# Shaping a minibinder for a Sphingomonas virulence-associated protein

Target, a virulence-associated protein from Sphingomonas or possibly one domain of it: MTTDTQTVEPGRQAADLQQLFDGKVPQQVLESARAHLESRPLVAGSSGDATLIITGGITGQLQCVVDDGPTFLGHFWGGGPASRSPGSIHTDDPERLYSQSTSFMLVATPVYVSLIFLDDSGNALGSFQGRAIGTISGSYGGTGSWS

Starting design, a 70-residue helical minibinder: QLEEMIREFLERMKKLAEKGYSEETLILTFYMFKGFMTDDLRRRGYPPEEIEELFREAYEELEEIIKRRQ

In silico complex, binder last:
Amino acid sequence: MTTDTQTVEPGRQAADLQQLFDGKVPQQVLESARAHLESRPLVAGSSGDATLIITGGITGQLQCVVDDGPTFLGHFWGGGPASRSPGSIHTDDPERLYSQSTSFMLVATPVYVSLIFLDDSGNALGSFQGRAIGTISGSYGGTGSWS
Amino acid sequence: QLEEMIREFLERMKKLAEKGYSEETLILTFYMFKGFMTDDLRRRGYPPEEIEELFREAYEELEEIIKRRQ
């Protein structure tokens, strides 16, 4: 029996986030991001289709393109994967997400990619969740904004 | 390449400071940068002592950015 990566459980995503980011961000940032991930699948219809494009390099670049919506342009540090991942945007408050995001946390695994958008205080405003294509595990962070 | 990354980070911090972001937020962003870059540098074989010195110097530059705003 094969499980589709679109059904990756929120608890697994939160545990992966904890493992990858423990000691790399303040505790409150990690707790906010985990709370977002764990609450996400309980709210039907809070998502929209999107595509995440990561170009990689010395300092990587990414774009999260929401279908019929805005585009997040971000930069991350420390090198990173190159990929193109179809997926979805999840948020309780699209206005805050699109107007107040200034940074992000990125998890890339062989199975899924998760991009969590943060405001200037490190509060999770929403996320992109998608299927990984081609790159191996990593955790990354950076800055960016929607336009 | 490493110096270029630090420069780009600090330029981003200058822009956030100009937008009025708090000192606490700028320092939080620095710690995120340090954490993620440390992983990359360790994978590339940099000694921990060099990594710490690099980010200590970067933090001093961040403090100057914050100070100039005020």

The site consisted of strands and loops around target W77, Y140 and T143, flanked by F21, K24 and V25. The binder met it with its first two helices and the loop between them. All structures and verdicts on binding here came from computation, not experiment. Each variant was compared with the best design so far, called the parent, and every change was made in the binder.

## 1. R12→H

R12→H, in helix 1, strengthened predicted binding. The arginine had hydrogen-bonded to target T143. Histidine kept that bond and also packed against target H75 and W77, suggesting that a compact polar ring suited these aromatic neighbours. This variant became the parent.

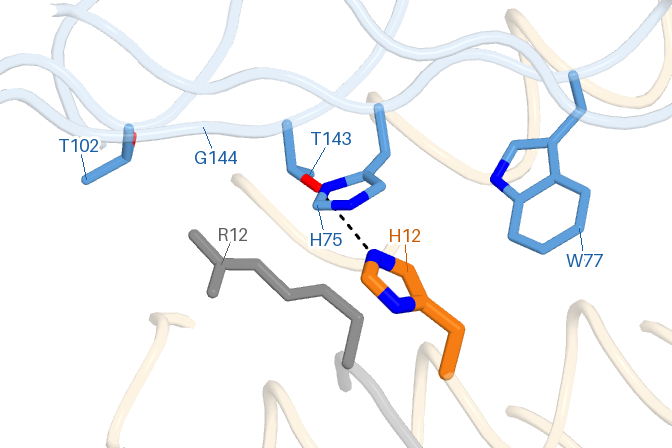
R12→H near target H75, W77 and T143, with the old side chain in gray, the new one in orange and target residues in blue. Here and below, any dashes link polar atoms that lie close in one sampled model; only those that persist from model to model count as bonds in the text.

## 2. Y31→Q and F36→L

With Y31→Q and F36→L in helix 2, predicted binding was weaker. Glutamine rested on target P26, whereas tyrosine had only grazed target K24. Leucine retained phenylalanine's contacts with target F21, K24 and Y140 but lost S139. The smaller side chain may have covered this patch less well, although either change could have been responsible. Neither was kept.

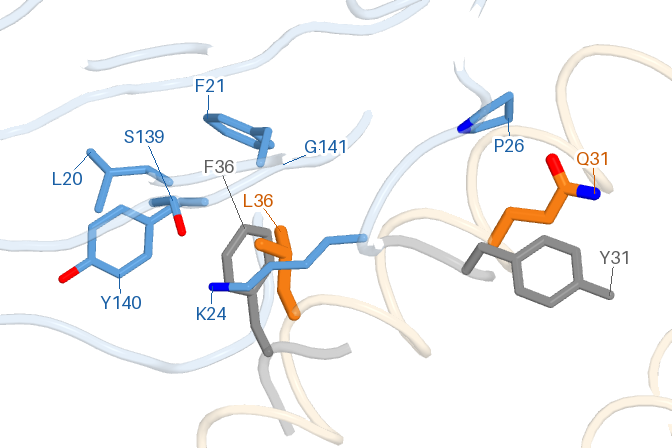
Y31→Q and F36→L with target F21, K24, P26, S139 and Y140.

## 3. S22→V and T25→Q

Combining S22→V in the loop with T25→Q in helix 2 made predicted binding much weaker, and the pair was rejected. Serine had lain against target D120, while threonine had hydrogen-bonded to target T102 and D120. Removing both small hydroxyl side chains plausibly disturbed this polar patch, but the variant could not be placed reliably.

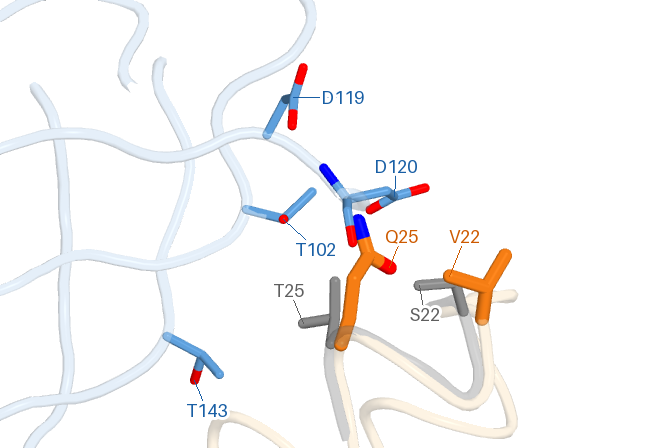
S22→V and T25→Q laid onto the parent's pose, near target T102 and D120.

## 4. L28→A

Predicted binding fell sharply with L28→A in helix 2. Leucine had packed against target V25, and alanine was probably too short to supply that hydrophobic contact. No trustworthy complex emerged, and leucine stayed.

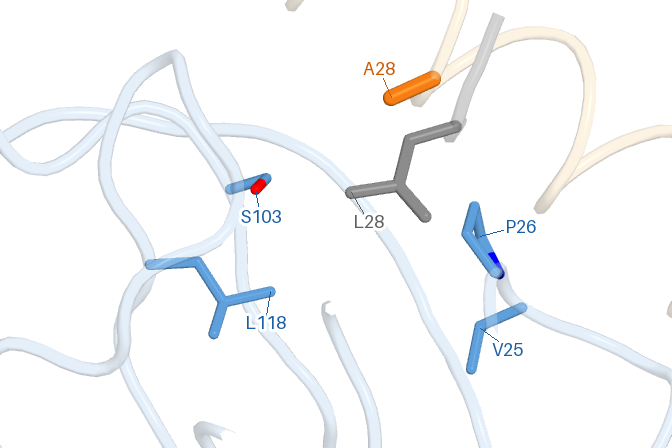
L28→A near target V25, P26 and L118.

## 5. T25→R

T25→R gave much weaker predicted binding and was discarded. Arginine might in principle have paired with target D120, but the pose was uncertain. Like glutamine earlier, it may have been too long for the space where threonine bonded to target T102 and D120.

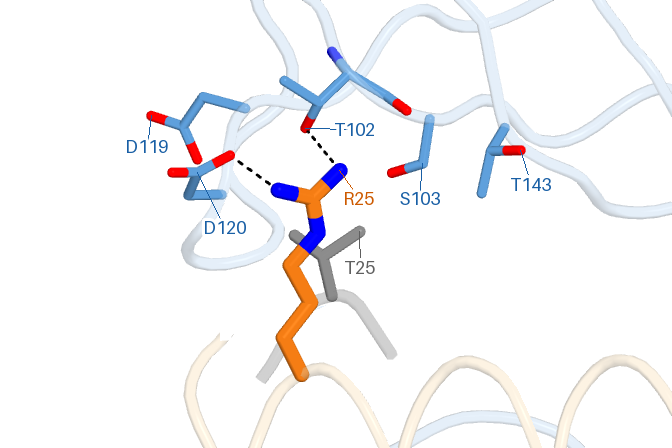
T25→R near target T102 and D120.

## 6. L28→Q

L28→Q greatly weakened predicted binding and left the binder's placement in doubt. Glutamine roughly matches leucine in size but would bring a polar amide to target V25. Together with the alanine result, this suggested that both bulk and hydrophobicity mattered. The parent was retained.

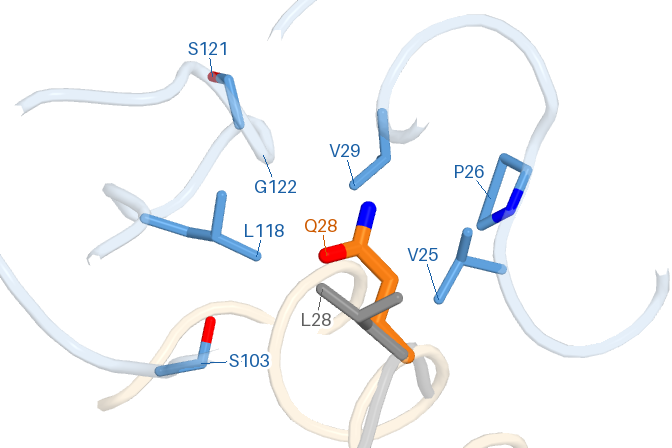
L28→Q laid onto the parent's pose, near target V25, P26 and L118.

## 7. M5→I and E24→R

Stronger predicted binding followed M5→I in helix 1 and E24→R in helix 2. Methionine had packed on target I58, whereas isoleucine made no consistent contact in this model. Glutamate had just brushed the like-charged target D120; arginine formed a salt bridge with it and hydrogen-bonded to target S121. Charge reversal was the likelier explanation, though it was never tested alone. Both changes were carried forward.

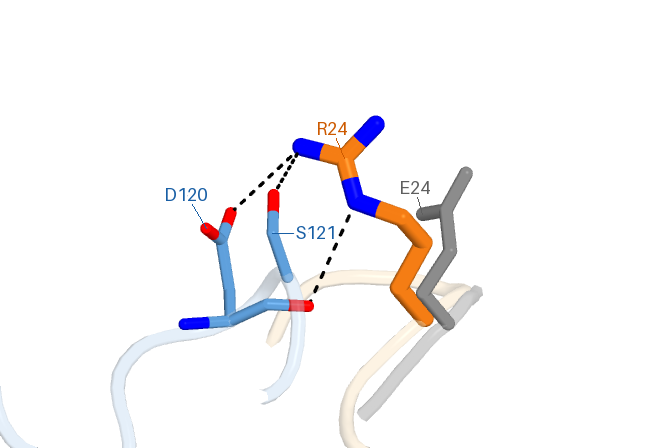
E24→R beside target D120 and S121.

## 8. F9→W and Y21→L

The variant carrying F9→W in helix 1 and Y21→L in the loop was predicted to bind more weakly. Tryptophan packed on target W77 as phenylalanine had. Leucine lay against target T143 instead of tyrosine's partner T102, and binder R24 lost its salt bridge to target D120. That loss may have contributed, but could not be traced to either change. Both were dropped.

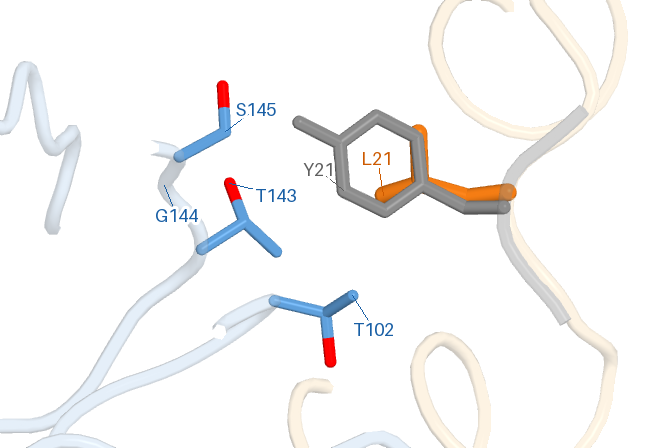
Y21→L near target T102, T143 and G144.

## 9. F36→R

F36→R left predicted binding about the same. Phenylalanine had spanned target F21, K24, S139 and Y140. Arginine concentrated on Y140, packing against it and forming a hydrogen bond that perhaps compensated for the lost contacts. The parent kept phenylalanine.

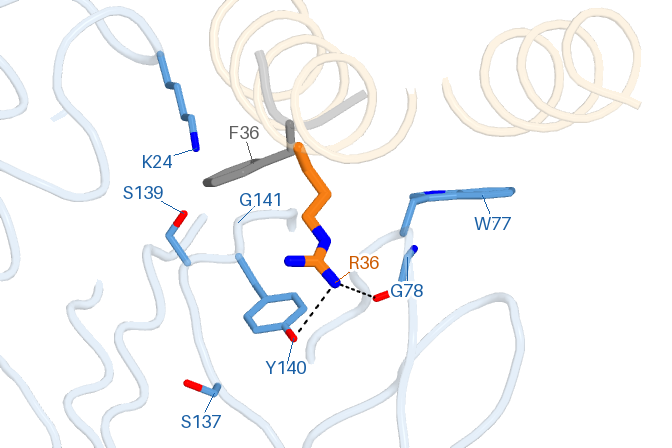
F36→R near target K24, S139 and Y140.

## 10. Y31→R

With Y31→R, predicted binding became stronger, and the change was adopted. Tyrosine in this parent packed on target P26, and so did arginine, so the contacts did not explain the gain.

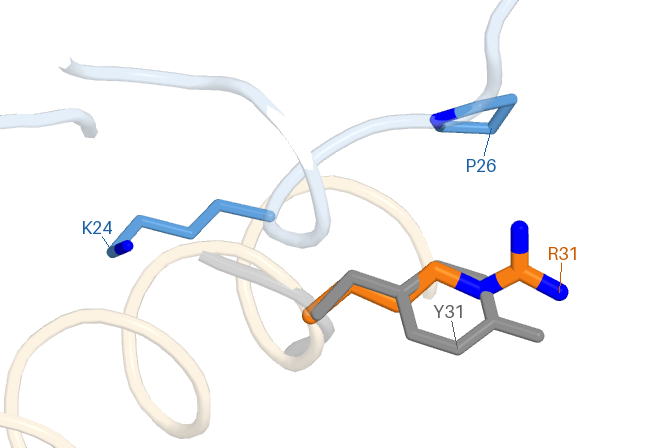
Y31→R near target K24 and P26.

## 11. F36→R and L54→I

Pairing F36→R with L54→I in helix 3 made no appreciable difference to predicted binding. Arginine again traded phenylalanine's broad packing for packing and a hydrogen bond on target Y140. Neither residue at binder position 54 touched the target consistently. The parent stood.

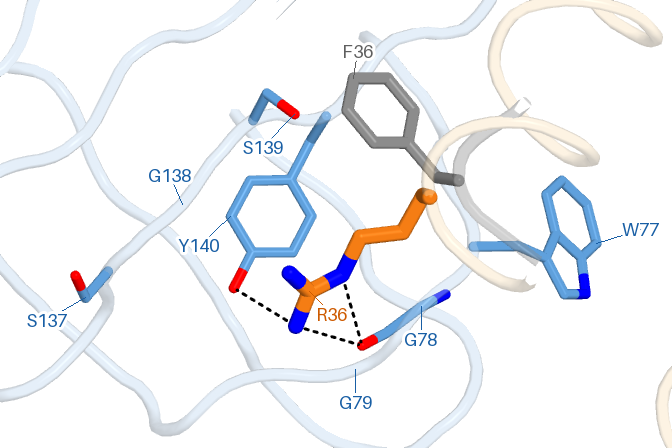
F36→R near target W77, S139 and Y140.

## 12. Y21→K and F36→G

Y21→K with F36→G produced far weaker predicted binding, with no dependable pose. Lysine replaced the ring that had rested on target T102. Glycine removed the side chain covering target F21, K24, S139 and Y140, and may also have destabilized helix 2. The effects could not be separated, and both changes were rejected.

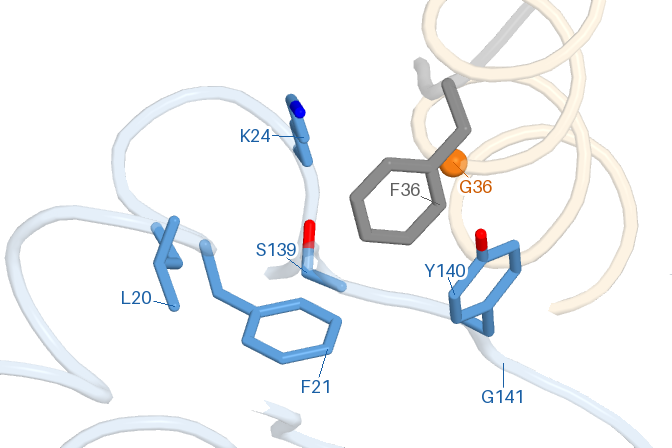
F36→G near target F21, K24, S139 and Y140.

## 13. F33→H

Predicted binding was essentially unchanged by F33→H in helix 2. Histidine preserved the packing on target W77 and added hydrogen bonds to the backbone of target W77 and G141. Losses elsewhere, including binder H12 against target H75 and binder Y21 against target T102, may have offset these gains. Phenylalanine was retained.

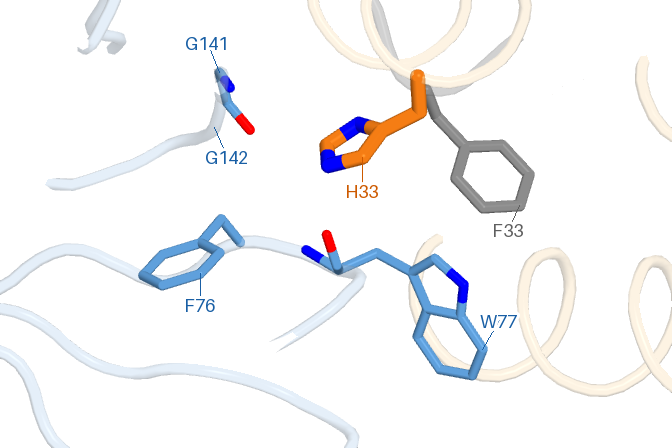
F33→H near target W77 and G141.

## 14. L28→M and D39→N

L28→M and D39→N, both in helix 2, together made predicted binding far weaker. Methionine was hydrophobic but lacked the branched shape that had packed on target V25, while asparagine removed the charge that had paired with target K24. Either could have mattered, and no credible pose was available to distinguish them. Neither was kept.

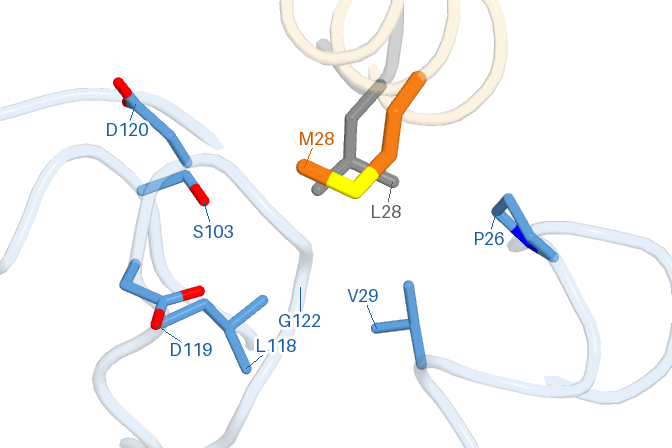
L28→M near target P26, V29 and L118.

## 15. E8→A and T29→A

E8→A in helix 1 and T29→A in helix 2 yielded stronger predicted binding. A8 packed on target W77 as glutamate had, while A29 only skimmed threonine's former partner, target T143. With no new contact to explain the gain, reduced crowding or alanine's preference for helices remained possibilities. The pair entered the parent.

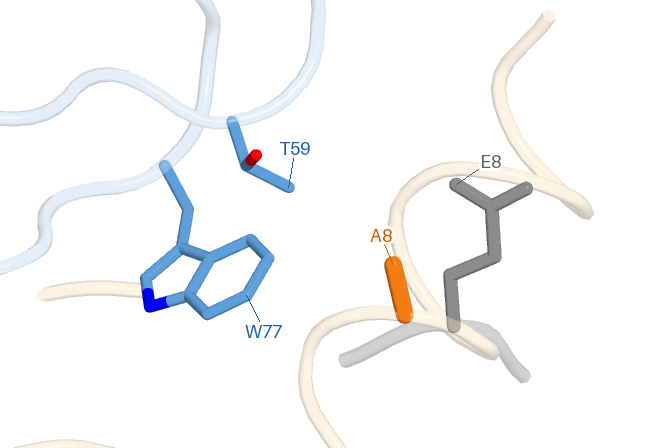
E8→A near target T59 and W77.

## 16. L16→D

L16→D in helix 1 strengthened predicted binding. Leucine had simply packed on target T143; aspartate did so too and added a hydrogen bond, plausibly making better use of the threonine's polarity. Binder M13 also gained contact with target W77, although binder R24 lost its bond to target S121. The change was kept.

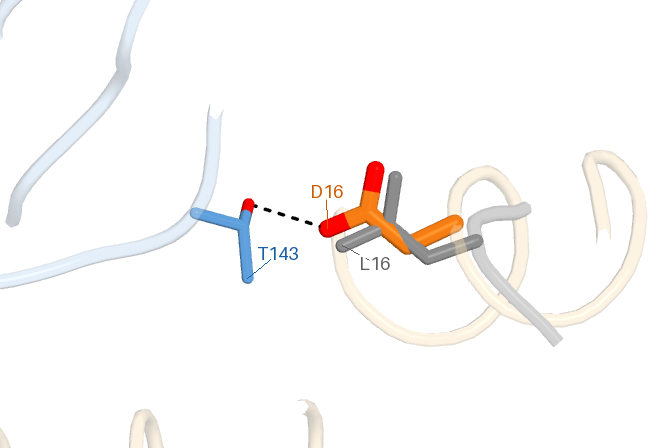
L16→D beside target T143.

## 17. D16→E

Predicted binding was much weaker after D16→E. Glutamate still hydrogen-bonded to target T143 but no longer packed against it, and binder M13 lost contact with target W77. Since the charge was unchanged, the extra methylene probably spoiled a close fit. Aspartate remained.

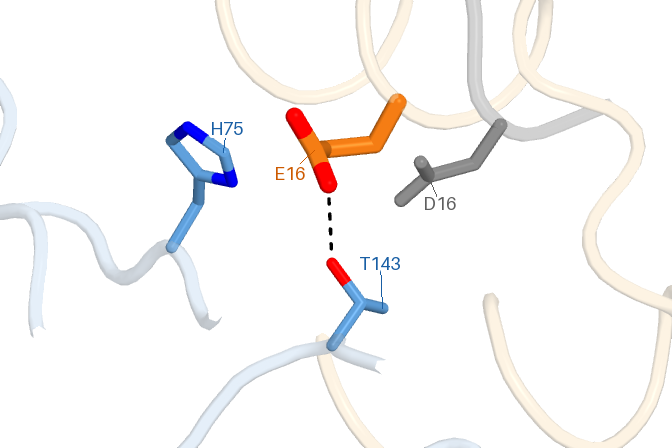
D16→E near target H75 and T143.

## The best design

The best design came from variant 16: QLEEIIRAFLEHMKKDAEKGYSERTLILAFRMFKGFMTDDLRRRGYPPEEIEELFREAYEELEEIIKRRQ

It carried M5→I, E8→A, R12→H, L16→D, E24→R, T29→A and Y31→R. Its interface was modelled with confidence, and its predicted binding was far stronger than that of the starting design.

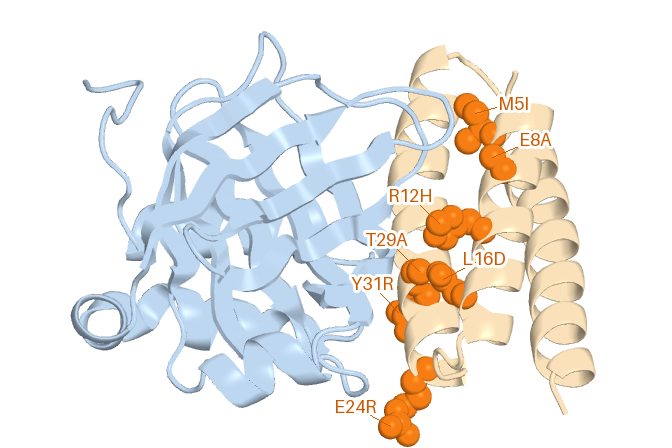
The final complex, with the target in pale blue, the binder in pale orange and side chains that differ from the start as orange spheres.

## What this target wants from a binder

The predictions favored rings around target W77, supplied by binder F9, H12 and F33, with histidine tolerated at 33. Target T143 was best served by a short hydrogen-bonding side chain, binder D16. Near target T102 and D120, the preferred arrangement was a small hydroxyl at binder position 25 and a positive charge at 24, supported by binder Y21 and S22.

Further along helix 2, the models favored binder L28 against target V25, binder R31 against target P26, and a large side chain at 36, either phenylalanine or arginine, against target Y140. Binder M32 added hydrophobic packing and binder D39 paired with target K24, though neither was tested alone. Alanines at binder positions 8 and 29 were favored as a pair.

The clearest things to avoid, by these predictions, were long side chains at binder position 25, small or polar replacements at 28, and glutamate at 16. Replacing binder Y21 or shrinking F36 also looked unfavorable, but that evidence came only from paired changes.